Substitutions in a minibinder against ZapA

The starting design is an 81-residue minibinder that lays two helices against the bacterial cell division protein ZapA.

Target sequence: MQQLVTIELFGQTFTFTSESEAIGAKDVVDFLVREVTKVEKQLKNQSAHISKLVILLLAALNIVNEHMELKKNHSILLENISSRSEDLLQLLDNRVKSNPSKMMQVEIS

Starting design: SSAEKALKEAERIAEELFEGMAKVLRKVAEGIAEVLEKYGGDIEKVDKKVEEILDEAVKEIIGLILEYLFKMRELDLRNNN

Co-folded model of the target and the binder:
């Protein structure tokens, strides 16, 4: 049975359907909001139309890092995840820089 | 061992998250390229279409992270019992 999951991020409400059991859905949503908010505060003074995507990617990296530390022996995995995340950000940044519109200098370091 | 098996499953779940995010970002890059090709002389329309692409990508990425978190929670519940 599909379940509805609602989350508030960036001043917006997002609704998803989930085939997973919804037990603890509130805890999962609250955790994600906290992690995204931490990254938002760190990046608040940076200008970017892409900043929401960068915030989410950094939050995902932080979350995976914490989970893998708890599961031990993950330094090689964390390096691979960090490298893939940097590659993804570079790919997006390269496409934005080739765009002549107001999106030309959108990046977060 | 049971701990080793759980770690490998957690690694697989994390890989699925980042593979999904990569697909979303490739879609964004391709979509922006199409908008530029079709509307490149109209700065207002390009900006609007690009914002729509980015807004949809934001929603998709949130969904992928939630999926990851639900899967990791389920994995943790199995290993605590």

Binder helix 1 rests Phe18, Met21 and Leu25 on a target helix bearing Leu57, Ala60, Leu61 and Val64. Binder helix 2 spans the target's helices and strands, including its Phe14, Phe16, Val28, Leu32 and Leu56. All structures and outcomes here come from computation, not measurement. Each candidate is made from, and compared with, the best design so far, called the working design.

1. What happens to binding of ZapA when the binder carries A57G? Result: Predicted binding stays about level. Binder Ala57, in helix 2, rests against target Leu53, which glycine only grazes. The methyl group seems to contribute little, and the working design keeps alanine.

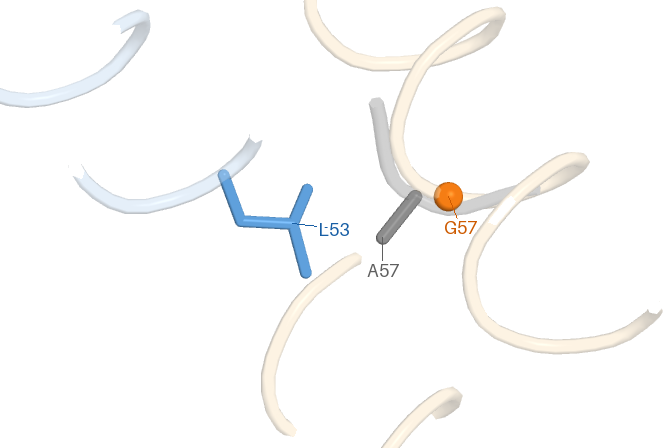
A57G beside target Leu53, with the old side chain in gray, the new one in orange and target residues in blue. Throughout, dashed lines are the polar contacts of just the one model drawn; some don't hold up in repeat predictions, and the text doesn't count them.

2. What is the expected outcome of R26K relative to the working design? Result: Likely comparable, so arginine stays. Neither side chain makes a lasting target contact from this helix 1 position, and both are positively charged. Binder Ala3 gains a contact with target Ser75, without evident benefit.

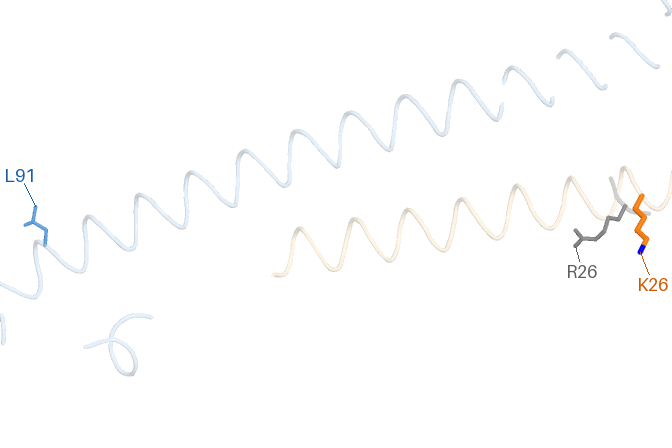
R26K, shown with target Leu91.

3. Is I62Q deleterious to binding? Result: Yes, severely so in the prediction. Binder Ile62, in helix 2, nestles among target Leu9, Phe14, Phe16 and Leu56. With glutamine the binder cannot be placed reliably, plausibly because a polar amide lacks hydrogen-bond partners in this hydrophobic pocket. Isoleucine is retained.

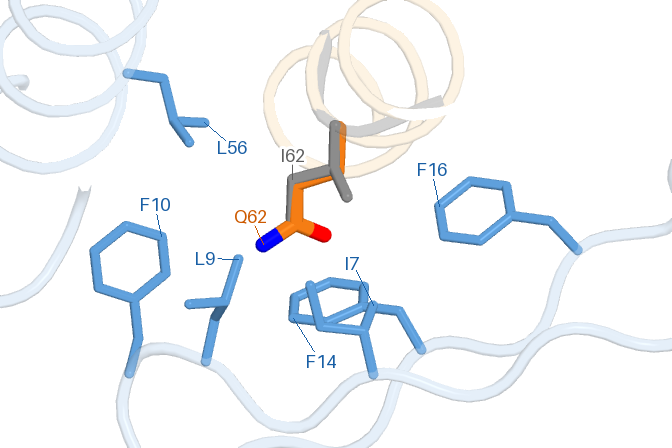
I62Q laid onto the earlier pose, with target Leu9, Phe14, Phe16 and Leu56.

4. What happens to binding when the binder carries V58N? Result: Binding is predicted to improve. Binder Val58, in helix 2, touches target Phe10, Phe14, Lys52, Leu53 and Leu56, whereas asparagine keeps only Leu56. Binder Leu25 takes over from Ala57 against target Leu53, and binder Ile65 loses target Leu56. These contacts do not readily explain the gain. V58N enters the working design.

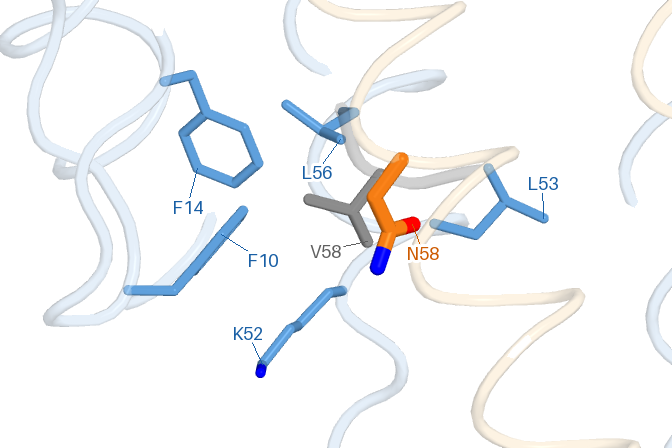
V58N among target Phe10, Phe14, Lys52, Leu53 and Leu56.

5. How is R73Y expected to compare with the working design? Result: Predicted binding is greatly impaired, so arginine stays. Binder Arg73, in helix 2, only brushes target Ile23, Gly24 and Val28, yet the tyrosine candidate has no dependable binding position. Such light contact leaves the size of the loss unexplained, though the missing charge or the bulky ring may matter.

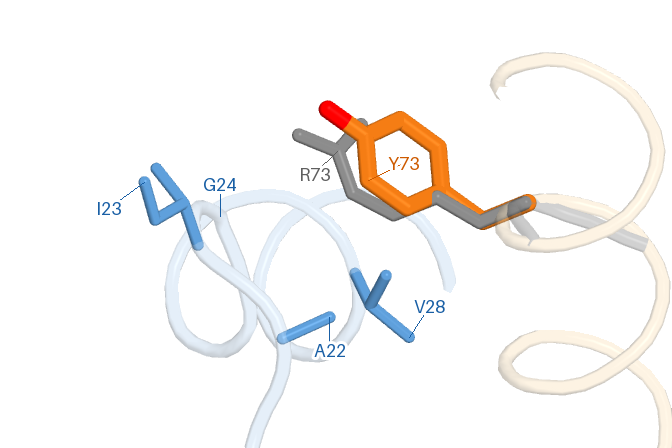
R73Y laid onto the earlier pose, near target Ile23, Gly24 and Val28.

6. Is L69Y deleterious to binding? Result: Yes, the predicted loss is large. Binder Leu69, in helix 2, lies against target Val28 and Phe31. Tyrosine keeps both and also reaches target Leu32, Ile63 and His67. More contact need not mean a better fit: the ring may crowd the site or bury its hydroxyl unfavorably. Leucine is kept.

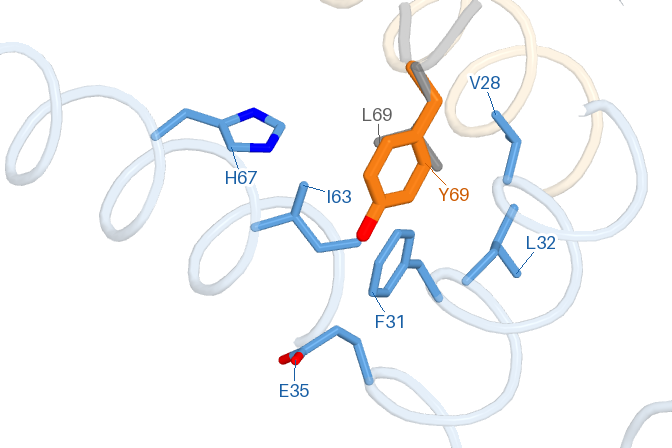
L69Y with target Val28, Phe31, Leu32, Ile63 and His67.

7. What happens to binding with D47Q? Result: It is expected to stay about level. Neither aspartate nor glutamine engages the target consistently from this part of helix 2, so removing the negative charge appears unimportant. The working design is unchanged.

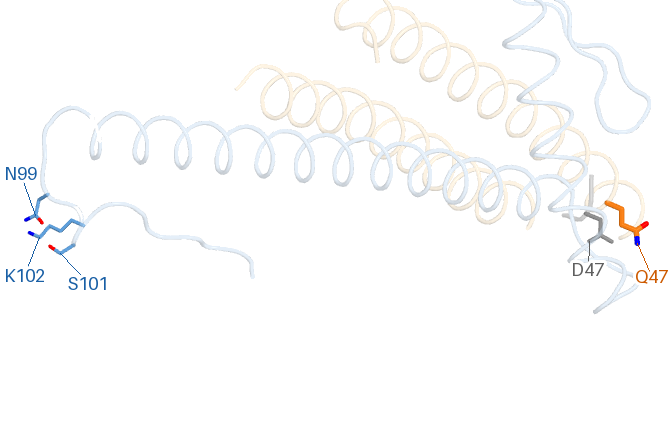
D47Q, shown with target Asn99, Ser101 and Lys102.

8. What is the expected outcome of L69K? Result: Modelled binding is much weaker, and leucine remains. In place of binder Leu69 seated on target Val28 and Phe31, there is no trustworthy arrangement of the complex. Burying a charge there is probably costly. Together with the tyrosine result, this suggests a site suited to a medium-sized nonpolar side chain.

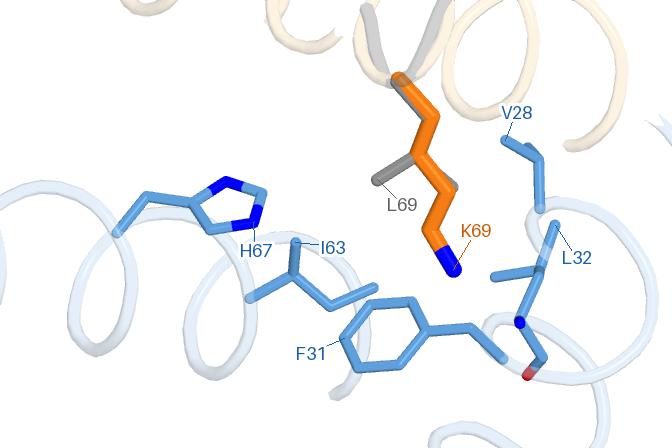
L69K laid onto the earlier pose, with target Val28, Phe31 and Leu32.

9. Is L77A deleterious to binding? Result: No, it is predicted to be neutral. Binder Leu77, near the end of helix 2, has no stable target partner, and neither does alanine. Binder Glu4 comes close to the similarly charged target Glu79 at no apparent net cost. The substitution is not carried forward.

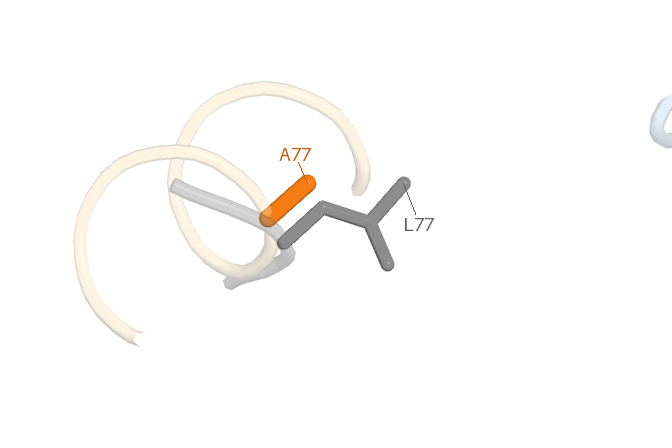
L77A with the old binder laid onto the new pose and no target residue close enough to draw.

10. What happens to binding when the binder carries I65S? Result: Predicted binding deteriorates sharply. Binder Ile65, in helix 2, bridges target Leu32 and Ala60, while serine reaches only Leu32. Binder Phe70 picks up target Ser20, and binder Leu25 loses target Leu53. The small polar side chain probably leaves a hydrophobic space underfilled. Isoleucine stays.

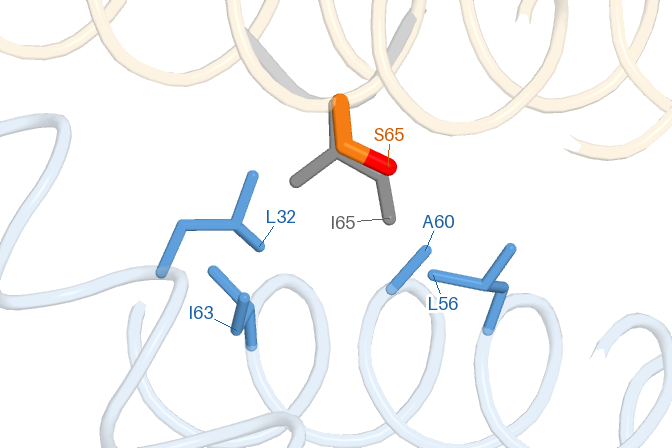
I65S among target Leu32, Leu56, Ala60 and Ile63.

11. How is N58F expected to compare with the working design? Result: Likely comparable, so asparagine stays. Binder Asn58 touches target Leu56, and phenylalanine adds Phe10, Phe14, Lys52 and Leu53, restoring valine's partners. Binder Ile65 regains target Leu56, while binder Leu25 leaves target Leu53. Since a small amide and a large ring fare alike, neither polarity nor size alone explains why valine fared worse.

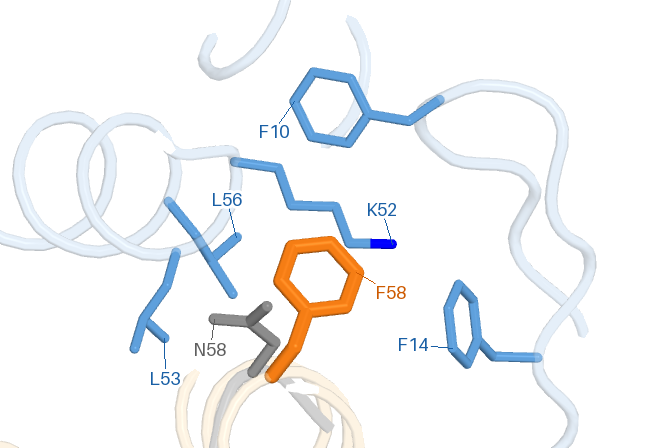
N58F among target Phe10, Phe14, Lys52, Leu53 and Leu56.

12. Is L66Y deleterious to binding? Result: Yes, it is predicted to be highly deleterious. Binder Leu66, in helix 2, fits between target Phe16 on a strand and Leu32 on a helix. Tyrosine yields no reliable placement, perhaps because its rigid, hydroxyl-tipped ring is too long for that gap. Leucine is retained.

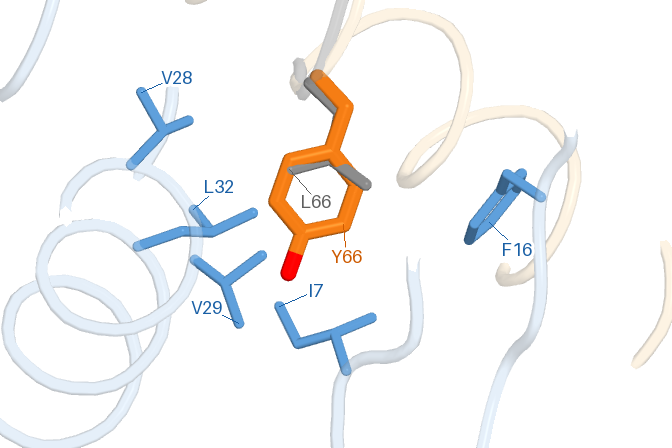
L66Y laid onto the earlier pose, with target Ile7, Phe16, Val28, Val29 and Leu32.

13. What happens to binding with I61V? Result: Binding is expected to improve. Binder Ile61, in helix 2, leans on target Leu56, whereas valine meets Leu53. Binder Ala57 also regains target Leu53 as binder Leu25 loses it. Valine is still branched and hydrophobic but one carbon smaller, which may let the helix settle more comfortably. I61V joins V58N in the working design.

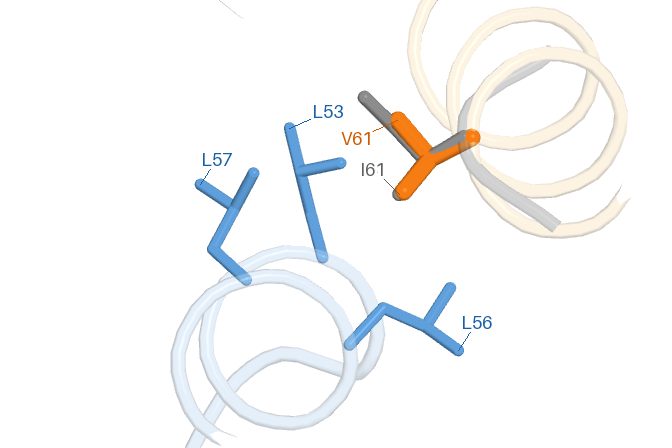
I61V beside target Leu53, Leu56 and Leu57.

14. What is the expected outcome of L54R? Result: Predicted binding is improved. Binder Leu54, in helix 2, only skims target Leu53, and arginine has no persistent target contact, but binder Leu25 returns to Leu53. The benefit may be indirect, with a charged residue better suited to the edge of the interface. The working design now carries L54R+V58N+I61V.

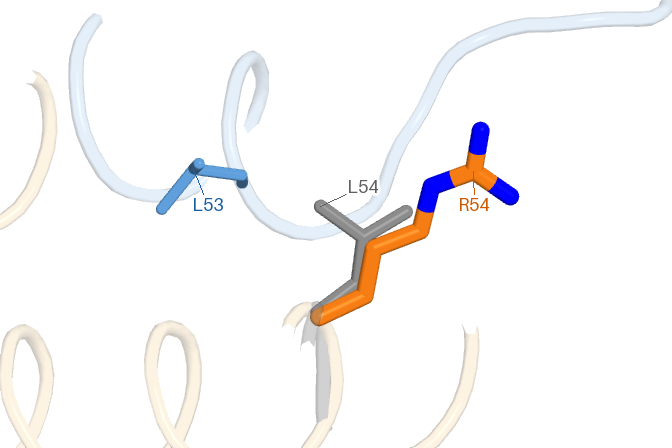
L54R beside target Leu53.

15. Is R73M deleterious to binding? Result: Yes, computed binding is far worse. In the working design, binder Arg73 now hydrogen-bonds to the backbone of target Ile23. With methionine the binder sits differently, and the new side chain meets target Val28, Phe31, Ile63 and Met68. A nonpolar residue here may favor another, poorer arrangement. Arginine is kept.

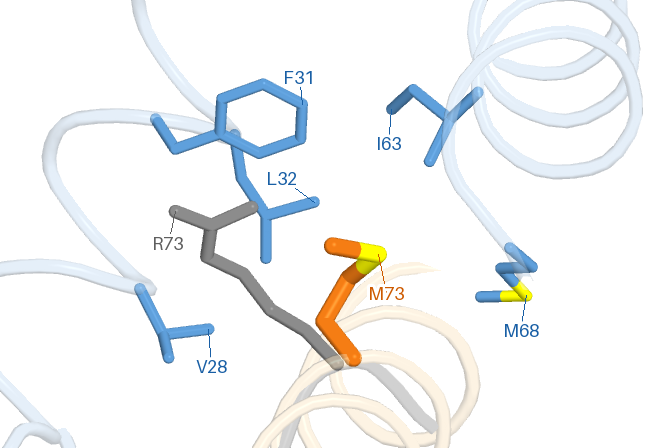
R73M with the old binder laid onto the new pose, near target Val28, Phe31, Ile63 and Met68.

16. What happens to binding when the binder carries F18I? Result: Predicted binding holds about level. Binder Phe18, in helix 1, covers target Leu61 and Val64, while isoleucine makes only glancing contact with Leu61. The aromatic ring thus seems dispensable, although the working design keeps it.

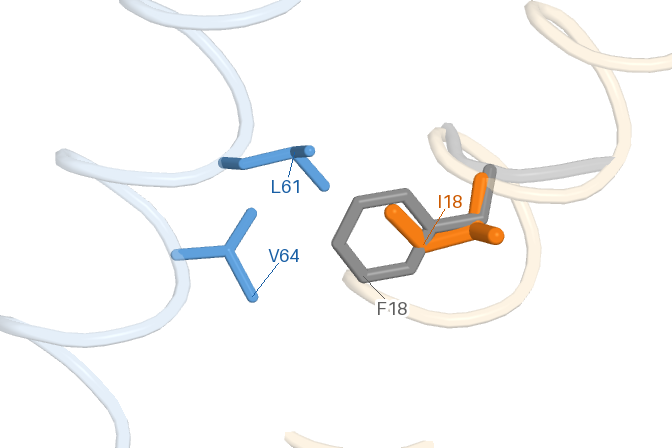
F18I beside target Leu61 and Val64.

17. How is I43A expected to compare with the working design? Result: Likely comparable, so isoleucine stays. Neither residue holds a target contact from this position early in helix 2, which may be why the trimming is tolerated. Binder Ala57 loses touch with target Leu53 without a clear penalty.

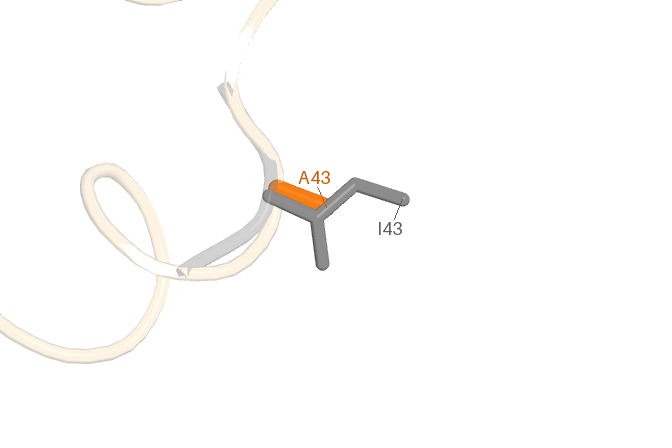
I43A, with no target residue close enough to draw.

18. Is R73K deleterious to binding? Result: No, it is predicted to be neutral. Binder Arg73's hydrogen bond to the target Ile23 backbone gives way to lysine resting against that residue, and binder Leu69 loses target Leu32. Given the losses with tyrosine and methionine, a long, positively charged side chain appears to matter more than that particular bond. Arginine remains.

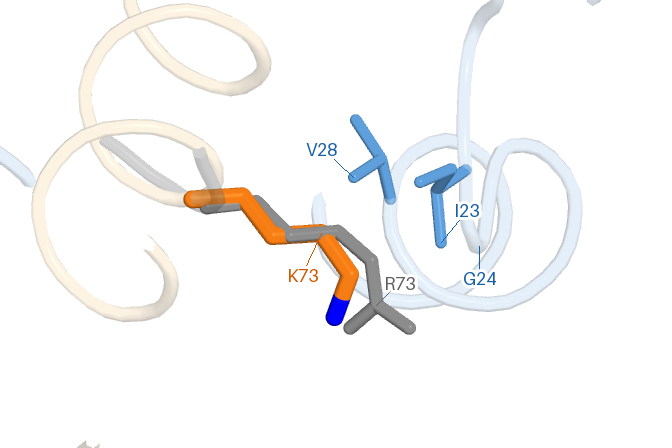
R73K near target Ile23, Gly24 and Val28.

The best design overall carries L54R+V58N+I61V. It is predicted to bind far better than the starting design, and its interface is modelled with confidence. In that model, binder Asn58 hydrogen-bonds to the backbone of target Leu53, and binder Val61 touches both target Leu53 and Leu56.

Final design: SSAEKALKEAERIAEELFEGMAKVLRKVAEGIAEVLEKYGGDIEKVDKKVEEIRDEANKEVIGLILEYLFKMRELDLRNNN

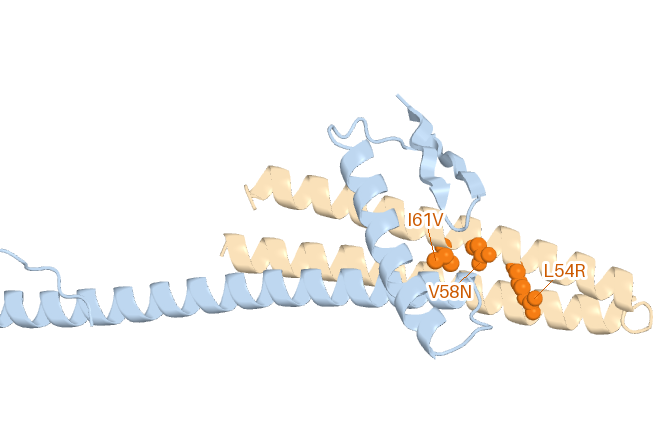
The whole final complex, with ZapA in pale blue, the binder in pale orange and the side chains of L54R+V58N+I61V as orange spheres.

For this target, the predictions favor an aliphatic face on binder helix 2: Ile62 in the pocket of target Leu9, Phe14, Phe16 and Leu56; Ile65 across target Leu32 and Ala60; Leu66 between target Phe16 and Leu32; and Leu69 on target Val28, Phe31 and Leu32. The model also shows binder Tyr68 hydrogen-bonding to target His67, binder Phe70 against target Val5, Ala25 and Val28, and binder Asp76 in a salt bridge with target Lys71, though their importance is untested.

Near target Leu53 and Leu56, the predictions prefer valine to isoleucine at binder position 61, arginine to leucine at 54, and asparagine to valine at 58, where phenylalanine does about as well as asparagine. At binder position 73 they favor arginine or lysine. Binder positions 18, 26, 43, 47, 57 and 77 tolerate the substitutions tried. The changes to avoid, on these predictions, are polar or charged residues at binder positions 62, 65 and 69, tyrosine at 66 or 69, and uncharged replacements such as tyrosine or methionine at 73.